User: Which surface does this nanobody cover on its target, an HD domain-containing phosphohydrolase from Legionellaceae?

Target: MTSQIDLNKQLKIDKRLLQQSFLDTILAFSDFVESRDSYTAGHQKRVALLSLNIATRANITNPHCLSAIYYGALIHDIGKIAIPMEYLVTPRRLTMNEYEIMKTHVAVGNKIIEHMDFPWDIKSVVFQHHERMDGSGYPNGLKGDEITIPARIVAIADVYEAMSTNRPYRNVISQETILKHLEEGKGTLFDANYVDCLYQCLTELRDIYEMNPNFRPFDPFIS

Starting binder: QVQLQESGGGLVQAGGSLRLSCAASGSTVEDNIVTWYRQAPGKQREWVATMVPFGVTQYASSVEGRFTLSRDNAKNTVYLQMNSLKPEDTAVYYCNLFLFTEEYWGQGTQVTVSS

Co-folded model of the target and the binder:
């Protein structure tokens, strides 16, 4: 029979292995969602990278909050697994009805994870990353402080990453146009503090991606 | 079992440099949040610097520009390069690893900066 000391040691080893397997599963879900089309490959990882850069410039040091941002960003689009492939890859703009179907990825994502017990608040990121500070977002029209800090940060990073990359219906949007959109939405669509933190990141963006070469969304200097 | 071992402390004259190492076993530094703290005698422990996933770093204002975090994933080690050291940097430096919801601490390494 195993001694009480050996049983306690084995329980600690088993706990650590379960924790690591859970984290690896989140990464696998991120990869699985993005495997459906070439336009979204790496999107969630690039949103996570940018979100962490925003958070550090906002002086967020709480490791629970940083973990919520990181893992929340990695799976924020998990609900797209239920979106018909044709809407993900169509080379034309979606109709209003097709766009309403696309918006369901938020509610579907929440339903996929609603019964999971996460040790960080990543559910708020999955459910709220399309909410906007003035209540114009979806699915609930949350306003201001009703949107969690991780979700506010991921919302900004998600918009920037999406506008910065090719999509099946359009090419990369110019940096000037992206910055105009962010500035026009600052304090209304987006939390003004974290938009300012994004601007700080953008002055160093090439260096940020040089430190993470596998996650570059595009290089405007490669033609 | 996660274990952390700090090394690289010592005595150095003001203006000098030291490199601290935090070697981890039982978990990876690449995937986790690794933080350096310091504690001078009779003072509260002070946050110094943090490395998060993707190698993203942040620094306390008192050390920014002088201290640099780096990582060697093959050795599972985080480094704190400390340049332009000042007597007020004298402290025991502790490495912390945040995994899941738990913190793991090393035993600390003494840094002493003489004027």
């Amino acid at each position: 029979m195993t001694s009480q000391i050996d049983l306690n040691k084995q329980l600690k080893i088993d706990k650590r292995l379960l924790q690591q397997s859970f984290l690896d599963t989140i990464l696998a879900f991120s990869d699985f969602v993005e495997s459906r089309d070439s336009y979204t490959a790496g999107h969630q990882k690039r949103v996570a990278l940018l979100s962490l850069n925003i958070a550090t410039r906002a002086n967020i040091t709480n490791p629970h909050c940083l973990s919520a941002i990181y893992y929340g960003a990695l799976i924020h689009d998990i609900g797209k697994i239920a979106i018909p492939m044709e809407y993900l890859v169509t080379p034309r703009r979606l109709t209003m009805n097709e766009y309403e179907i696309m918006k369901t990825h938020v509610a579907v994502g929440n339903k996929i994870i609603e019964h999971m017990d996460f040790p960080w608040d990543i559910k708020s990121v999955v459910f709220q990353h399309h909410e906007r500070m003035d209540g114009s977002g979806y699915p609930n029209g949350l306003k201001g402080d009703e949107i969690t800090i991780p979700a506010r940060i991921v919302a900004i990073a998600d918009v920037y990453e999406a506008m910065s990359t090719n999509r099946p219906y359009r090419n990369v949007i110019s940096q000037e146009t992206i910055l105009k959109h962010l500035e026009e939405g600052k304090g209304t669509l987006f939390d003004a503090n974290y938009v300012d933190c994004l601007y700080q990141c953008l002055t160093e963006l090439r260096d940020i991606y040089e430190m993470n070469p596998n996650f570059r969304p595009f290089d405007p200097f490669i033609s | 079992q996660v274990q952390l071992q700090e090394s690289g402390g010592g005595l150095v004259q003001a203006g000098g440099s030291l490199r601290l190492s935090c070697a981890a076993s039982g978990s990876t530094v690449e995937d986790n949040i690794v933080t350096w703290y310091r504690q001078a005698p009779g003072k509260q422990r002070e946050w110094v610097a943090t490395m998060v996933p993707f190698g993203v770093t942040q620094y306390a204002s008192s050390v920014e520009g002088r201290f640099t975090l780096s990582r060697d994933n093959a050795k599972n080690t985080v480094y704190l390069q400390m340049n332009s050291l000042k007597p007020e940097d004298t402290a025991v430096y502790y490495c912390n690893l945040f995994l899941f919801t738990e913190e793991y601490w090393g035993q600390g390494t003494q840094v002493t900066v003489s004027s």

Expert: It covers a mostly helical surface. The binder's CDR2 lies against target A48, L49, L52, T56 and Y70, while CDR3 reaches target K15, Q19, F22, L23, P63, H64 and the loop residues P119 and W120. Numbering is sequential along each chain and follows no antibody scheme. All structures and outcomes here are computed, and none is measured.

User: Binder Q58, in CDR2, rests on target T56 and hydrogen-bonds to the I60 backbone. How does Q58N alter the interaction?

Expert: The predicted interaction is greatly diminished relative to the parent, meaning the best design so far. No reliable binding arrangement emerges. Asparagine keeps the amide but is one carbon shorter, probably too short to reach that backbone.

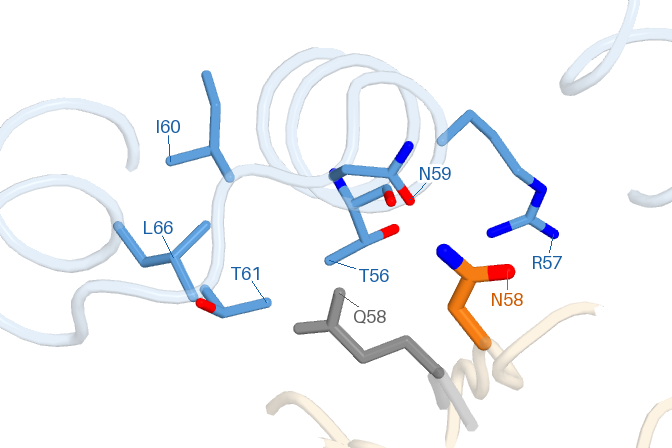
Q58N near target T56, I60 and T61, with the old side chain gray, the new one orange and target residues blue. Dashes in these pictures mark polar contacts in a single prediction; only those that persist from model to model count as bonds in the text.

User: Binder P53, also in CDR2, touches target L52 and Y70. Does P53L hold the target more firmly than the parent does?

Expert: No, it is predicted to hold far less firmly, and the variant cannot be placed with confidence. Proline may fix a loop shape that the larger, more flexible leucine cannot maintain.

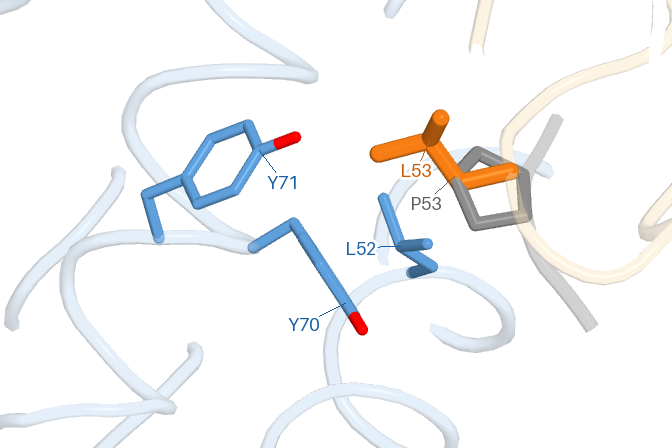
P53L beside target L52, Y70 and Y71.

User: In CDR3, binder F98 lies against target P63 and H64. Would F98H make the complex more or less stable?

Expert: Much less stable, by prediction, with no well-defined complex. Histidine is smaller and more polar, so it may cover the target's proline ring less well than phenylalanine.

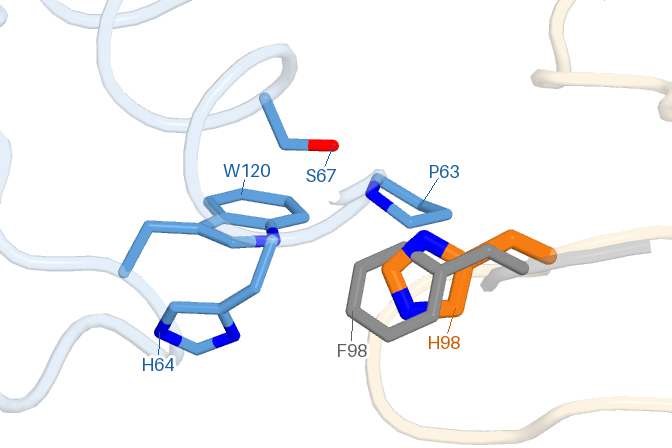
F98H with target P63, H64, S67 and W120.

User: Binder T28, in CDR1, makes no consistent contact with the target. Is T28S predicted to be the better binder?

Expert: No, it is predicted to be comparable. Serine makes no lasting contact either, so the lost methyl group seems to matter little. The starting design remains the parent.

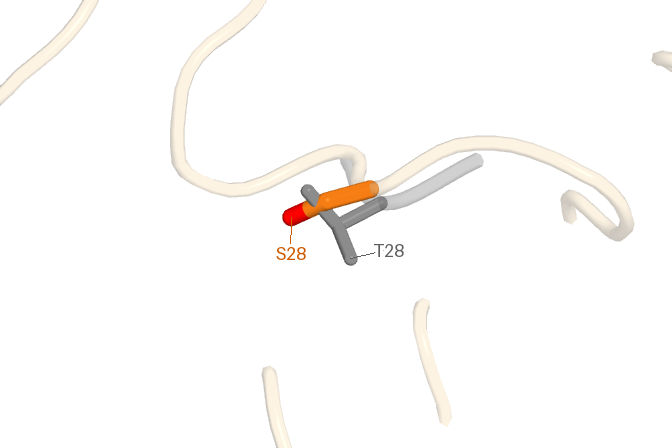
T28S, with no target residue near enough to be drawn.

User: Binder D31, in CDR1, only grazes target Y71. What does D31N do to the interaction?

Expert: The predicted interaction is enhanced, and this variant becomes the parent. N31 brushes target Y70 and Y71. Removing a negative charge beside these aromatic rings may help, though such faint contacts do not really explain the gain.

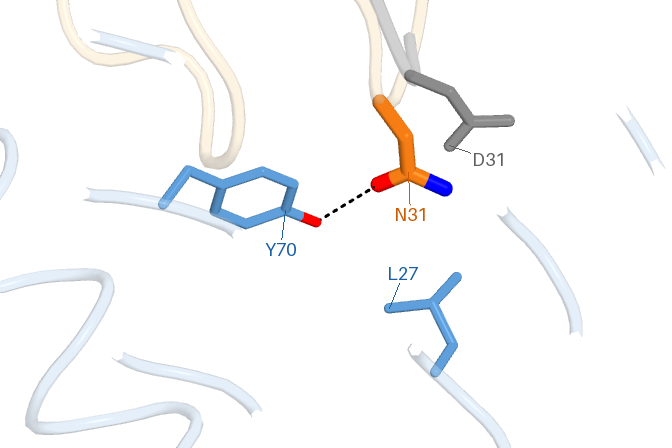
D31N near target L27 and Y70.

User: Binder F54, in CDR2, sits against target A48, L49, L52, Y70 and F215, with a backbone hydrogen bond to N212. Is the target bound more firmly with F54L?

Expert: Yes, more firmly in the prediction, so F54L joins D31N in the parent. L54 keeps target A48, L49 and Y70 but gives up L52, F215 and the hydrogen bond, and binder P53 also loses its contact with target L52. Leucine may fit this hydrophobic patch more comfortably, but the contacts alone do not account for the improvement.

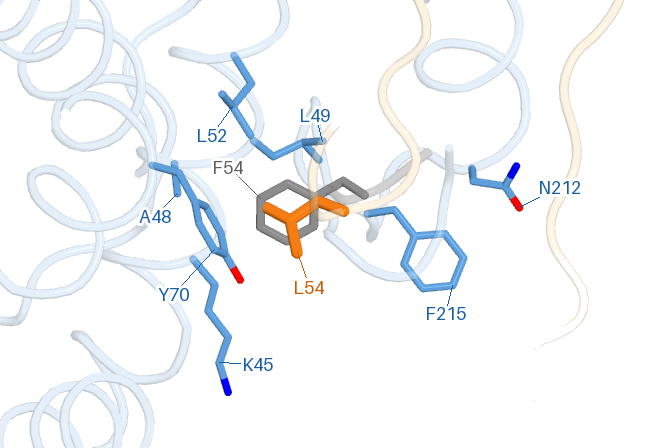
F54L among target A48, L49, L52, Y70, N212 and F215.

User: Binder E102, in CDR3, forms a salt bridge with target K15. If E102N went in, would the complex be more or less stable?

Expert: The modelled complex is far less stable, and the binder's placement becomes uncertain. Asparagine is shorter and uncharged, so the likely cause is the lost attraction to the lysine.

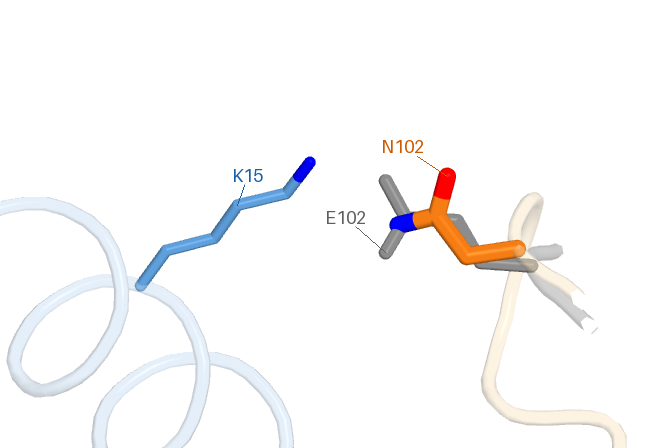
E102N near target K15, with the variant laid onto the parent's pose.

User: Binder S27, in CDR1, has no regular partner on the target. Is S27R expected to bind better?

Expert: No, it is predicted to be far worse, with no dependable binding position. The parent's contacts offer no explanation. A long, positive side chain might be unwelcome near target K15 and R16, or might disturb CDR1 itself.

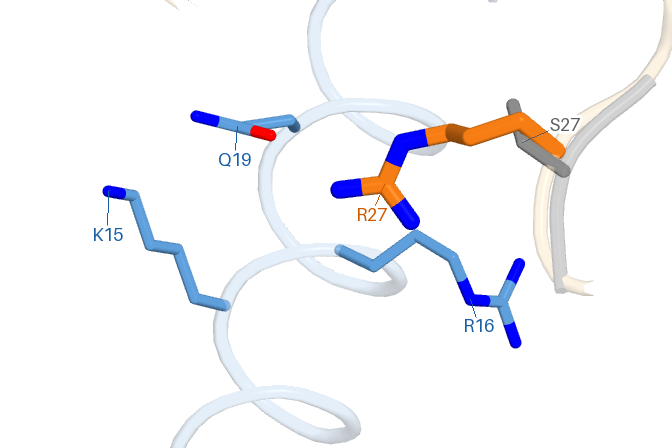
S27R near target K15, R16 and Q19, with the variant laid onto the parent's pose.

User: How does S27F, at that same noncontacting serine, change the interaction?

Expert: The computed interaction is sharply diminished, again without a clear pose. Phenylalanine is neutral, so charge repulsion cannot explain both variants. Excess bulk or a disturbed loop shape would fit both.

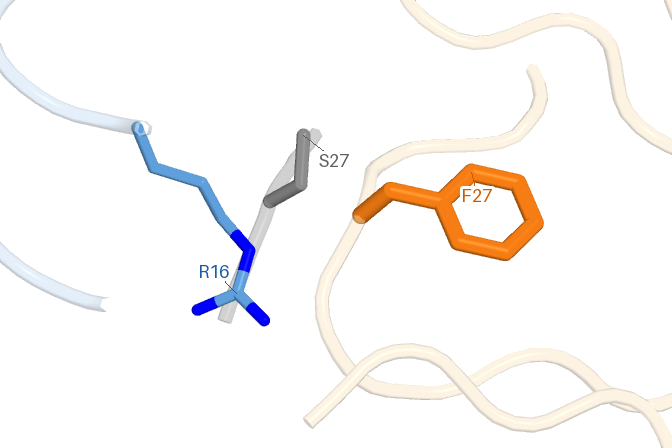
S27F beside target R16.

User: Binder F100, in CDR3, nestles among target Q19, F22, L23, P119 and W120, with a backbone hydrogen bond to W120. Does F100Y grip more firmly?

Expert: No, it is predicted to grip about as firmly, and the parent keeps F100. Y100 no longer packs against W120 but retains the hydrogen bond and the other contacts. The shared aromatic ring probably does most of the work, with no net benefit from the hydroxyl.

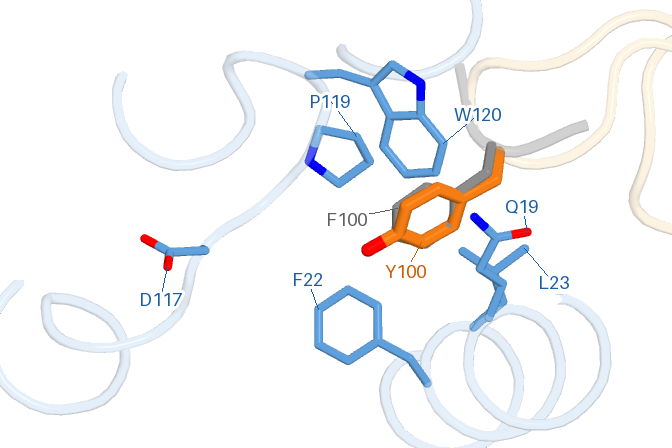
F100Y among target Q19, F22, L23, D117, P119 and W120.

User: Back at binder F98, against target P63 and H64, would F98W raise or lower the stability of the complex?

Expert: Predicted stability falls steeply, and no convincing pose remains. Tryptophan may be too large here. Together with the histidine result, this suggests a site that suits both the size and the nonpolar character of phenylalanine.

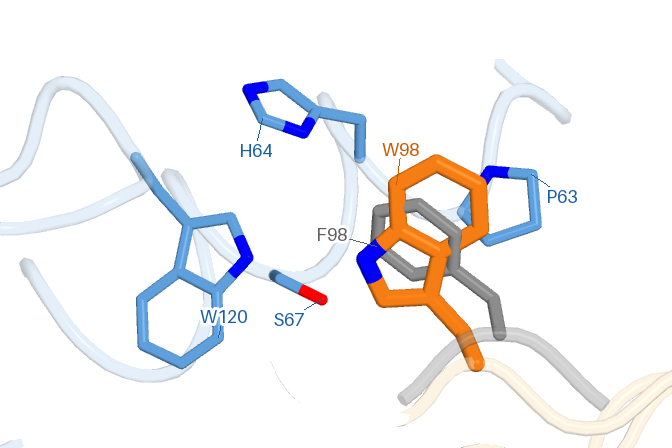
F98W with target P63, H64, S67 and W120.

User: Binder L54 contacts target A48, L49 and Y70. Is the L54N variant predicted to bind better?

Expert: No, it is predicted to bind far worse, and its position on the target is unresolved. Asparagine is close to leucine in size but polar. Since phenylalanine and leucine both support a defined complex, this patch appears to need a hydrophobic partner.

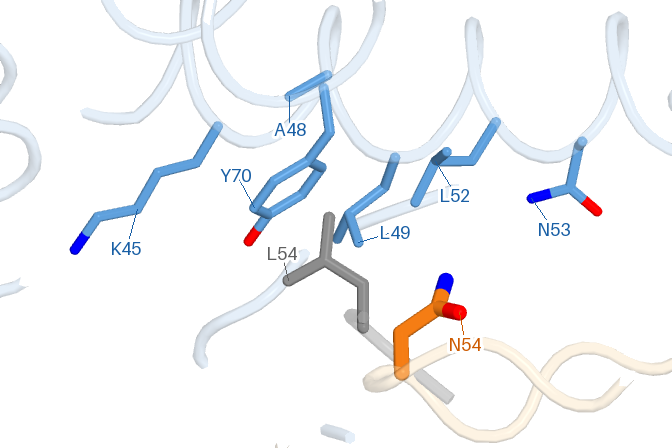
L54N among target A48, L49, L52 and Y70.

User: How does E102P, replacing the binder glutamate paired with target K15, affect the interaction?

Expert: The predicted interaction is much diminished. The binder adopts a different pose, with P102 against target R16, Q19 and Q20. Proline may also distort CDR3, but the missing salt bridge is common to both mutations here and is the simpler explanation.

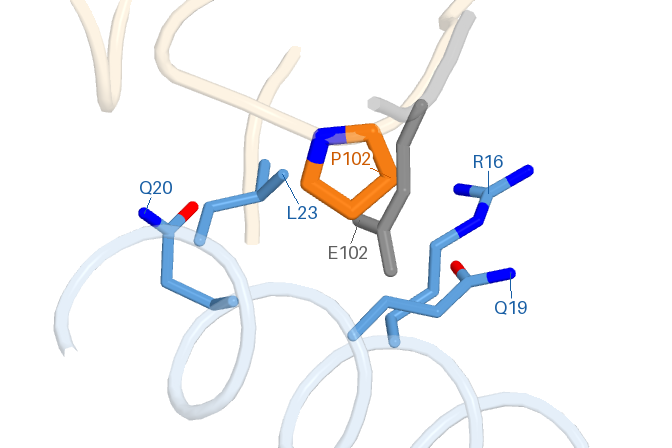
E102P near target R16, Q19, Q20 and L23, with the parent laid onto the variant's pose.

User: Binder F98 still rests on target P63 and H64. With D31N and F54L present, does F98H leave the target more firmly bound?

Expert: No, far less firmly by prediction, and once more there is no trustworthy pose. Those two mutations apparently do not compensate for a smaller, more polar ring at this position.

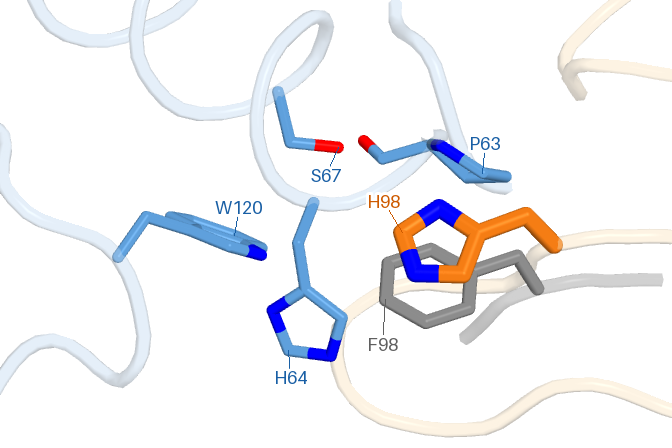
F98H beside target P63, H64, S67 and W120.

User: Binder L99, in CDR3, just skims target R16 and Q19. Would the complex be more or less stable with L99F?

Expert: More stable, as modelled, and the mutation is kept. F99 packs against both R16 and Q19. Its broader ring probably fills space that leucine leaves open, meeting the carbon stretches of these long polar side chains.

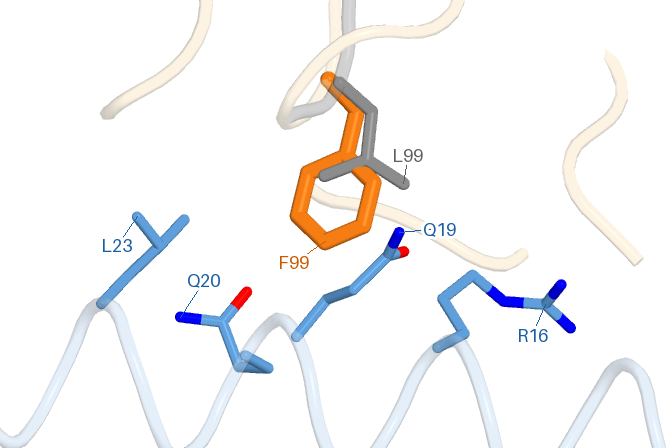
L99F beside target R16, Q19, Q20 and L23.

User: Which design is best overall?

Expert: The one carrying D31N, F54L and L99F. It is predicted to bind far better than the starting design, and its interface is modelled with confidence.

Final binder: QVQLQESGGGLVQAGGSLRLSCAASGSTVENNIVTWYRQAPGKQREWVATMVPLGVTQYASSVEGRFTLSRDNAKNTVYLQMNSLKPEDTAVYYCNLFFFTEEYWGQGTQVTVSS

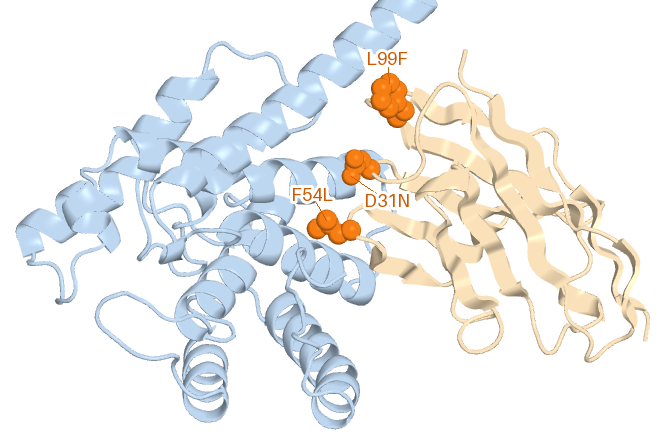
The final complex, with the target pale blue, the binder pale orange and the side chains from D31N, F54L and L99F as orange spheres.

User: What does this target want from a binder?

Expert: The predictions favor hydrophobic packing by two loops, each with a polar anchor. In CDR3, that means aromatic rings: F98 on target P63 and H64, F99 on target R16 and Q19, and phenylalanine or tyrosine at 100 against target F22, L23 and P119. The anchor is the negative E102, paired with target K15.

In CDR2, they favor proline at 53 and a hydrophobic residue at 54, with leucine ahead of phenylalanine against target A48, L49 and Y70. The anchor is Q58, long enough to hydrogen-bond to the backbone of target T56 and I60 in the final design. In CDR1, neutral asparagine is preferred to aspartate at 31. Binder I33, W47, V52, V56 and T101 also line the interface, and V2 and G26 meet target R16 in the final design, but no variant tests them.

The predictions argue against bulky residues at binder position 27, leucine at 53, a polar residue at 54, a shorter amide at 58, histidine or tryptophan at 98, and losing the negative charge at 102.